# Point mutations in a helical minibinder against ThiS

The surface covered by the binder on ThiS, a thiamine biosynthesis protein from Gammaproteobacteria, comprised strand residues, neighbouring loops and the start of the C-terminal tail. The 91-residue minibinder met it with its first two helices.

Target sequence: MKLWFNGEVIEMVDAVSLEQLITYYQLVPHTIAVALNQQIIPRSVWSQQPLNDGDHIDVFQAIAGG

Starting binder: QNASYENFARKQAKELKKFMIVLQKLYKNENKITSPKIKKLAKQFNNLIAKAIELLAEGDEEDEEELEEIFEKLKEIAEALKEFLEKLEKQ

Structure prediction before any mutation:
């Protein structure tokens, strides 16, 4: 399965959820927002959100430090 | 399902993506930012983005008005920073 992740193509196994993708990339859930095909997916829905071939995933995170 | 909020969040995801580009430019040029005013605006911009991210990720419909206010403020700051960033790119 091919996905667009922050504008780059990645390959994942089939039957991957949004939560599994976030875990695979070791992202910190409370520091990010995630859009699937230009629609923000709430954190409570991530485990129930399947990913399909050709999906576009954008991860938003502020700059740490200040 | 709240289709109105989902449509709002989709529009905001598009706008947030544009603001993230501005934020990355500020970070790249951090060592060239000597103005206290620009430094303050850059910090405010990042803090508002962090708050918008928190609210969008939680997906609470009651936050729609707060998110609209945050995004209006982000637009104002982005316009103020745009001229500064354009000047930096010409150096």
């Amino acid at each position: 399965m091919k996905l667009w992740f922050n504008g780059e193509v990645i390959e994942m196994v089939d039957a991957v959820s949004l939560e599994q993708l976030i875990t695979y990339y070791q992202l910190v859930p409370h520091t990010i927002a995630v859009a699937l095909n230009q629609q923000i997916i709430p954190r409570s829905v991530w485990s129930q959100q399947p990913l399909n071939d050709g999906d576009h995933i954008d991860v938003f995170q502020a700059i740490a430090g200040g | 399902q709240n289709a109105s909020y989902e449509n709002f969040a989709r529009k905001q995801a598009k706008e947030l993506k544009k603001f993230m580009i501005v934020l990355q430019k500020l970070y790249k040029n951090e060592n060239k930012i000597t103005s206290p005013k620009i430094k303050k605006l850059a910090k405010q911009f990042n803090n508002l983005i962090a708050k918008a991210i928190e609210l969008l990720a939680e997906g609470d419909e009651e936050d729609e008005e707060e998110l609209e206010e945050i995004f209006e403020k982000l637009k104002e700051i982005a316009e103020a920073l745009k001229e500064f960033l354009e000047k930096l790119e010409k150096q």

All structures and effects described here came from computational models, and none was checked by experiment. Each candidate carried one binder mutation and was compared with the parent sequence, the best design up to that point.

## Ala13→Thr

Ala13, in helix 1, rested against target Ile40. Threonine was predicted to be neutral. It hydrogen-bonded to the backbone of target Gln38 and packed against Gln38 and Phe60, perhaps only compensating for the Ile40 contact it gave up.

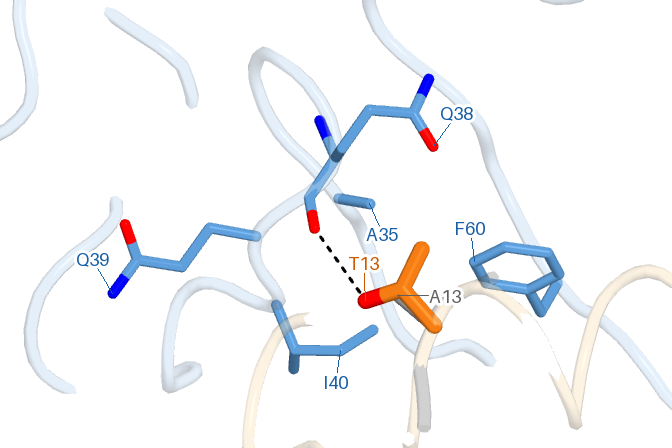
Ala13→Thr near target Gln38, Ile40 and Phe60, with the old side chain gray, the new one orange and target residues blue. Here and below, any dashes link polar atoms that lie close in one sampled model; some don't hold up in repeat predictions, and the text doesn't count them.

## Ile53→Met

Ile53, in helix 2, nestled among target Ile32, Ala33, Phe60, Gln61 and Ala62. Methionine caused a large predicted loss. No reliable binding arrangement emerged, suggesting that this site suited compact, branched isoleucine better than a longer, flexible chain.

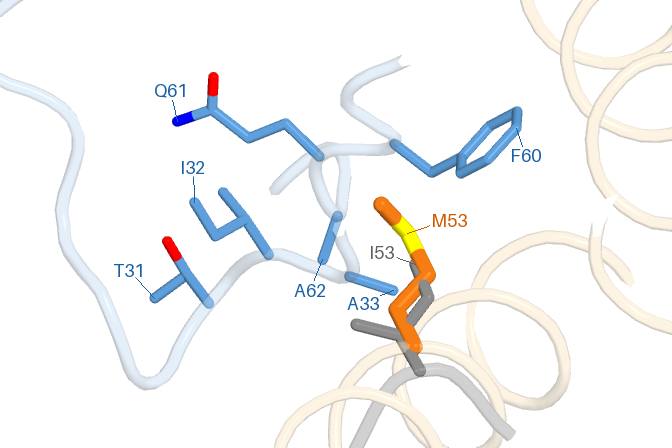
Ile53→Met with target Ile32, Ala33, Phe60, Gln61 and Ala62.

## Ala9→Val

Ala9, in helix 1, only grazed target Ile40. The valine candidate ranked level with the parent sequence. The larger side chain packed against Ile40, but this extra hydrophobic contact apparently added little.

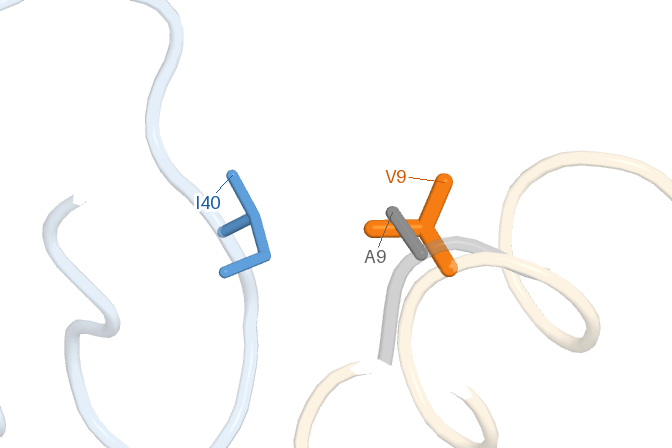
Ala9→Val beside target Ile40.

## Gln12→Lys

Gln12, in helix 1, had no persistent target contact. Lysine gave a predicted gain and entered the parent sequence. It made no lasting contact either, although binder Arg10 now packed against target Gln38. The benefit may have been indirect, and the contacts did not establish its cause.

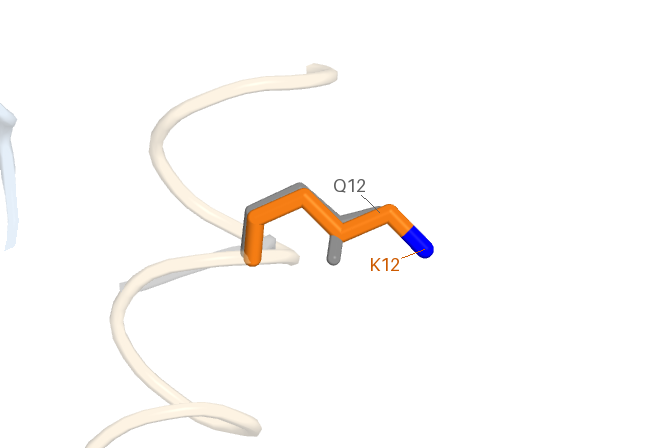
Gln12→Lys, with no target residue near enough to be drawn.

## Lys14→Arg

Lys14, in helix 1, brushed target Gln38. Arginine left the ranking essentially unchanged. It kept both the positive charge and the marginal contact.

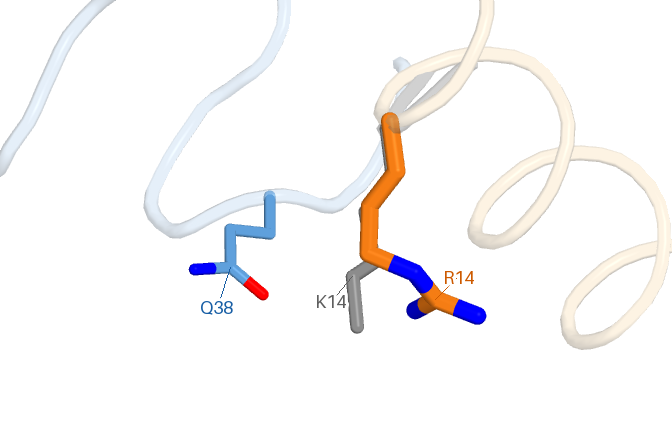
Lys14→Arg near target Gln38.

## Gln24→Arg

Gln24, in helix 1, did not steadily engage the target. Arginine brought neither a predicted gain nor a loss. It found no partner, while target Phe60 gained contact with binder Ala13 and lost contact with binder Met20.

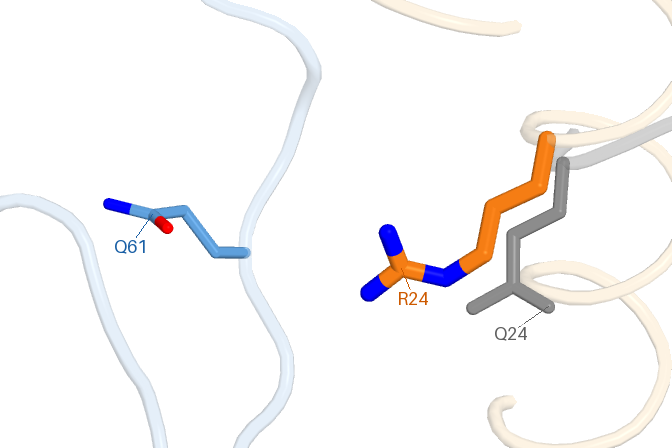
Gln24→Arg with target Gln61.

## Glu30→Asp

Glu30, late in helix 1, lacked a stable target contact. The aspartate candidate ranked about the same as the parent sequence. The shorter acid likewise stayed unengaged.

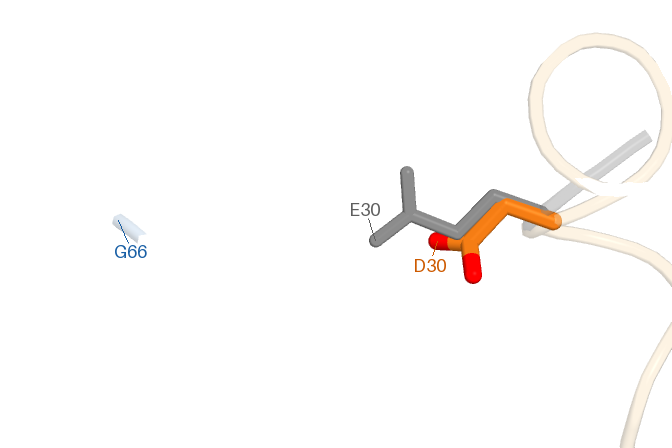
Glu30→Asp near target Gln61's downstream neighbour in the tail, Gly66.

## Glu30→Met

Methionine replaced the same unpartnered glutamate with a nonpolar chain. The modelled interface neither improved nor deteriorated. Met30 found nothing on the target to pack against consistently.

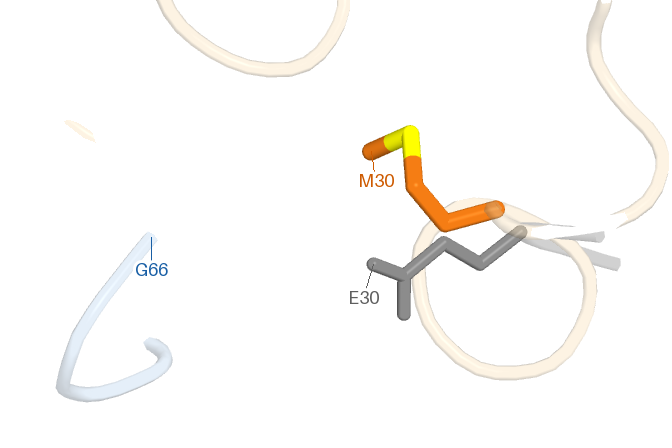
Glu30→Met near target Gly66.

## Glu30→Gly

Glycine removed the unengaged Glu30 side chain altogether. This was predicted to be neutral. Gly30 stayed clear of the target, and binder Arg10 gained a hydrogen bond to target Gln39. Position 30 seemed indifferent to charge and size.

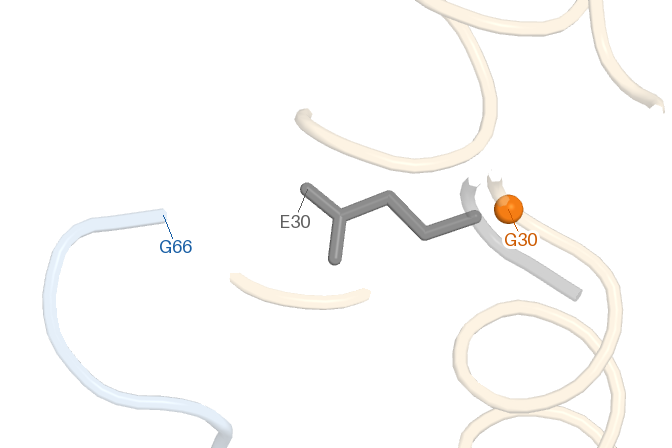
Glu30→Gly near target Gly66.

## Lys14→Gly

Glycine stripped away the lysine that skimmed target Gln38. The ranking hardly moved. The contact disappeared, implying, together with the arginine result, that it had contributed little.

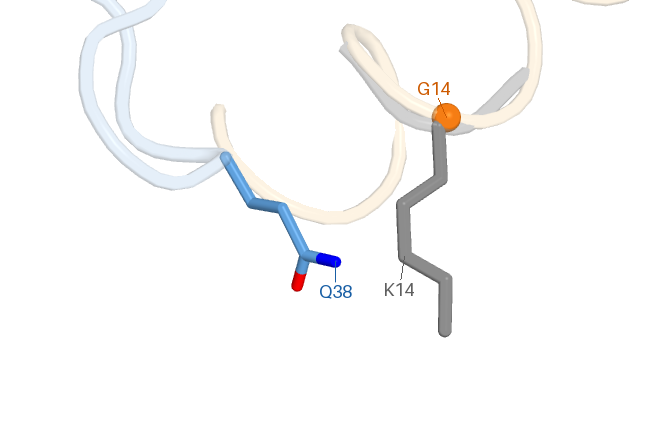
Lys14→Gly near target Gln38.

## Ala50→Trp

Ala50, in helix 2, lightly touched target Ala62. The tryptophan candidate ranked far lower. The complex could not be modelled with confidence, probably because the bulky indole had no room where the helix approached the target.

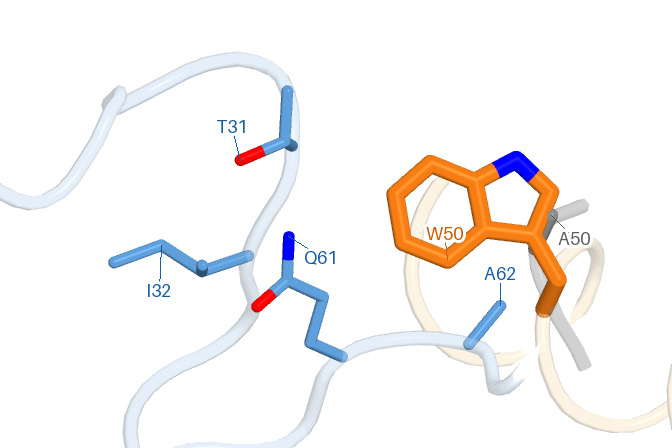
Ala50→Trp with target Thr31, Ile32, Gln61 and Ala62.

## Lys17→Glu

Lys17, in helix 1, formed a salt bridge with target Asp58 and lay against Phe60. Reversing its charge was predicted to be strongly deleterious. Glu17 lost the bridge and scarcely reached Phe60, while binder Arg10 shifted from target Gln38 to Gln39. Repulsion between Glu17 and Asp58 probably compounded the loss.

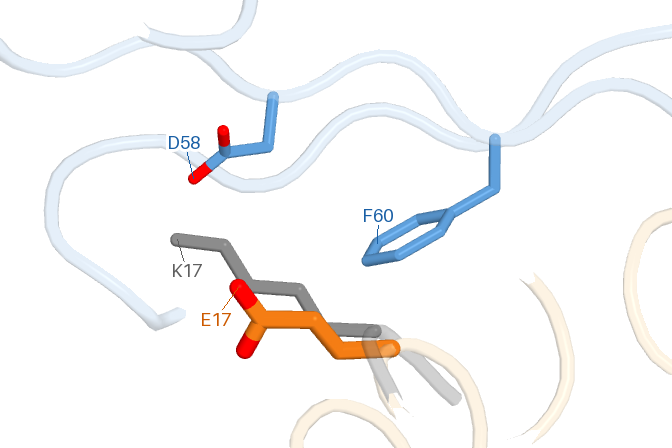
Lys17→Glu with target Asp58 and Phe60.

## Ile49→Lys

Ile49, in helix 2, packed against target Ala62. With lysine, the modelled interface deteriorated sharply. Lys49 kept that contact and hydrogen-bonded to the backbone of target Gln61, and binder Lys17 and Ala50 gained packing against target Asp58 and Ala62, respectively. However, binder Met20 lost target Phe60, and binder Leu23 and Tyr27 lost target Ile63. The charged chain apparently disturbed hydrophobic packing that the new contacts could not replace.

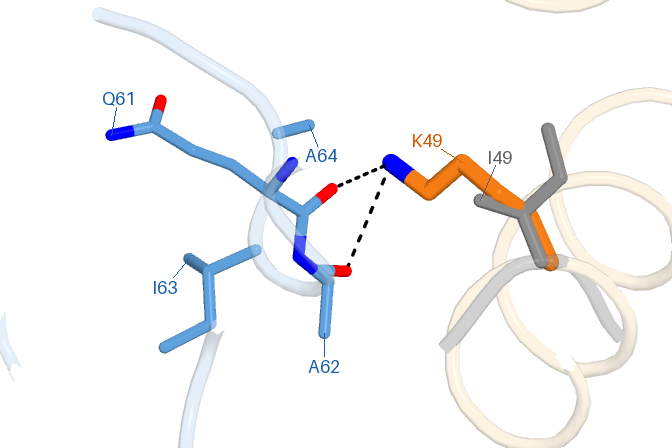
Ile49→Lys with target Gln61, Ala62, Ile63 and Ala64.

## Leu16→Gly

Leu16, in helix 1, leaned on the ring of target Phe60. A large predicted loss followed its replacement by glycine. Gly16 made only glancing contact, probably leaving a hydrophobic gap and perhaps also loosening the helix.

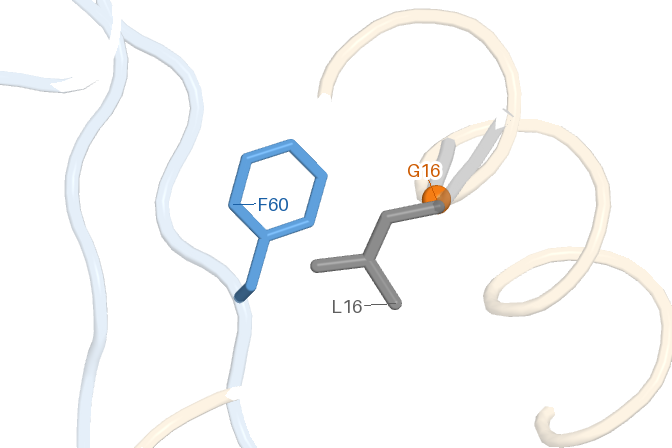
Leu16→Gly beside target Phe60.

## Glu6→Arg

Glu6, early in helix 1, was in faint contact with target Gln39. The arginine candidate ranked higher and became the parent sequence. Arg6 hydrogen-bonded to Gln39 through its own backbone, and binder Arg10 no longer packed against target Gln38. The new bond may have secured this end of the helix, although the role of the arginine side chain was unclear.

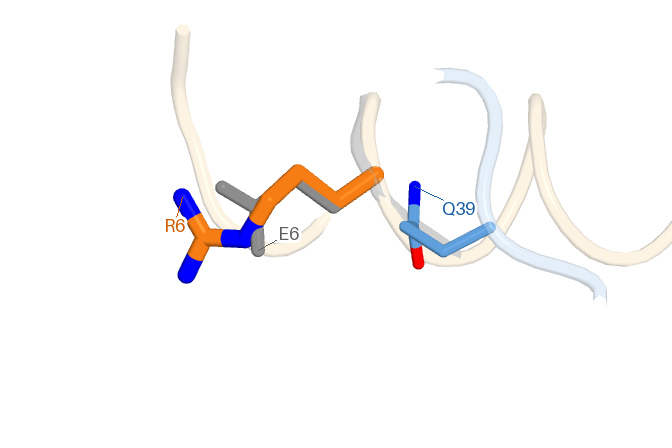
Glu6→Arg beside target Gln39.

## Asn46→Tyr

Asn46, in helix 2, packed against target Ile63 and hydrogen-bonded to its backbone. Tyrosine was predicted to be deleterious. The ring lay on target Ala62 and Ala64 instead, the hydrogen bond vanished, and binder Leu23 lost contact with Ile63. A small amide seemed better suited to holding the exposed backbone of the tail.

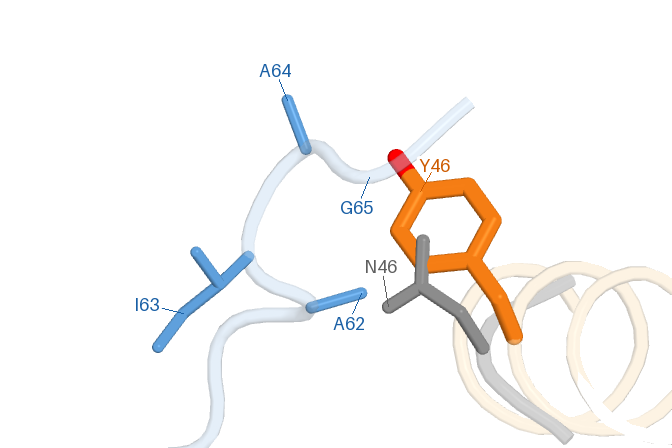
Asn46→Tyr with target Ala62, Ile63, Ala64 and Gly65.

## Gln24→Arg in the Arg6 background

Gln24 still had no regular target partner in the parent sequence carrying Arg6 and Lys12. Arginine again made no appreciable difference to the ranking. As before, it formed no lasting contact.

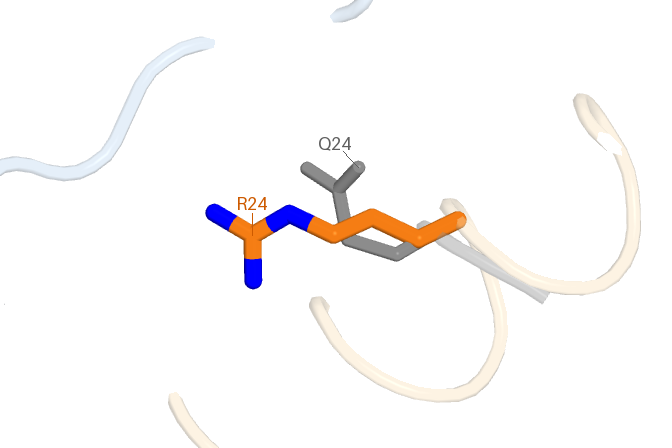
Gln24→Arg, with no target residue close enough to appear.

## Met20→Leu

Met20, in helix 1, packed against target Phe60. Leucine was predicted to be neutral. It preserved that packing, and binder Arg6 gained packing against target Gln39. Either nonpolar side chain appeared adequate beside the ring.

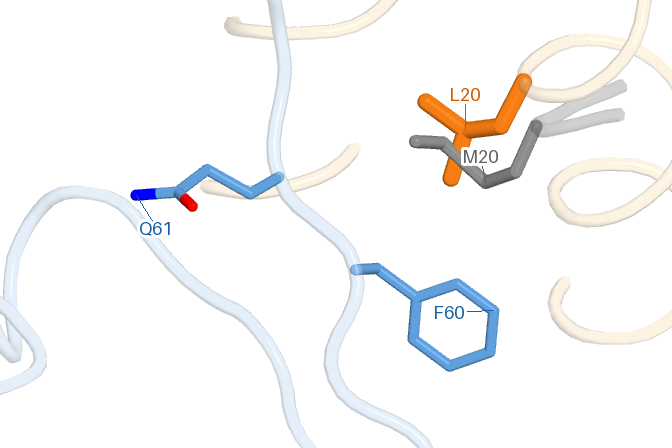
Met20→Leu with target Phe60 and Gln61.

## Final design and preferences of the target

The best design combined Gln12→Lys and Glu6→Arg. It ranked far higher than the starting binder, and its interface was modelled with confidence.

Final binder: QNASYRNFARKKAKELKKFMIVLQKLYKNENKITSPKIKKLAKQFNNLIAKAIELLAEGDEEDEEELEEIFEKLKEIAEALKEFLEKLEKQ

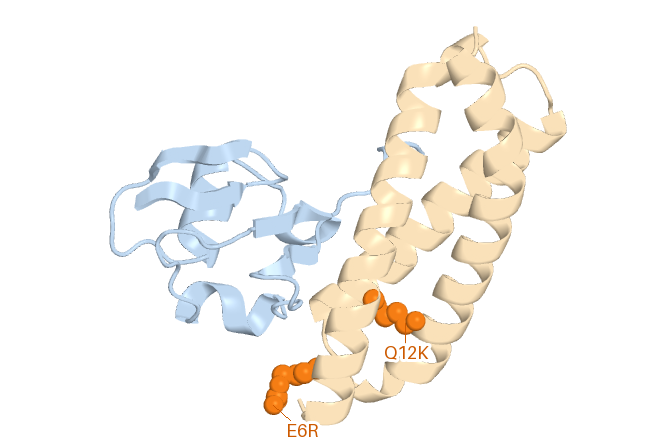
The final complex, with the target pale blue, the binder pale orange and the side chains that differ from the start as orange spheres.

The predictions favored a hydrophobic centre around target Phe60, Ala62 and Ile63. On the binder, this meant leucine at 16, methionine or leucine at 20, and isoleucine at 49 and 53, with a small residue at 50. Binder Leu23 and Tyr27 covered target Ile63, and binder Ala57 packed against target Ala33 and shared a backbone hydrogen bond with Arg43, although these three positions were never varied.

The favored polar anchors were a positive charge at binder position 17, opposite target Asp58, and asparagine at 46, against the Ile63 backbone. At the periphery, Arg6 and Lys12 were preferred. Added positive charge was not a general rule, since neither Arg24 nor removal of the acid at 30 helped. Positions 9, 13, 14, 24 and 30 tolerated every substitution tried.

The models disfavored glycine at 16, an acid at 17, an aromatic ring at 46 or 50, lysine at 49 and methionine at 53. A new hydrogen bond was no guarantee of a predicted gain, particularly when existing hydrophobic packing was lost.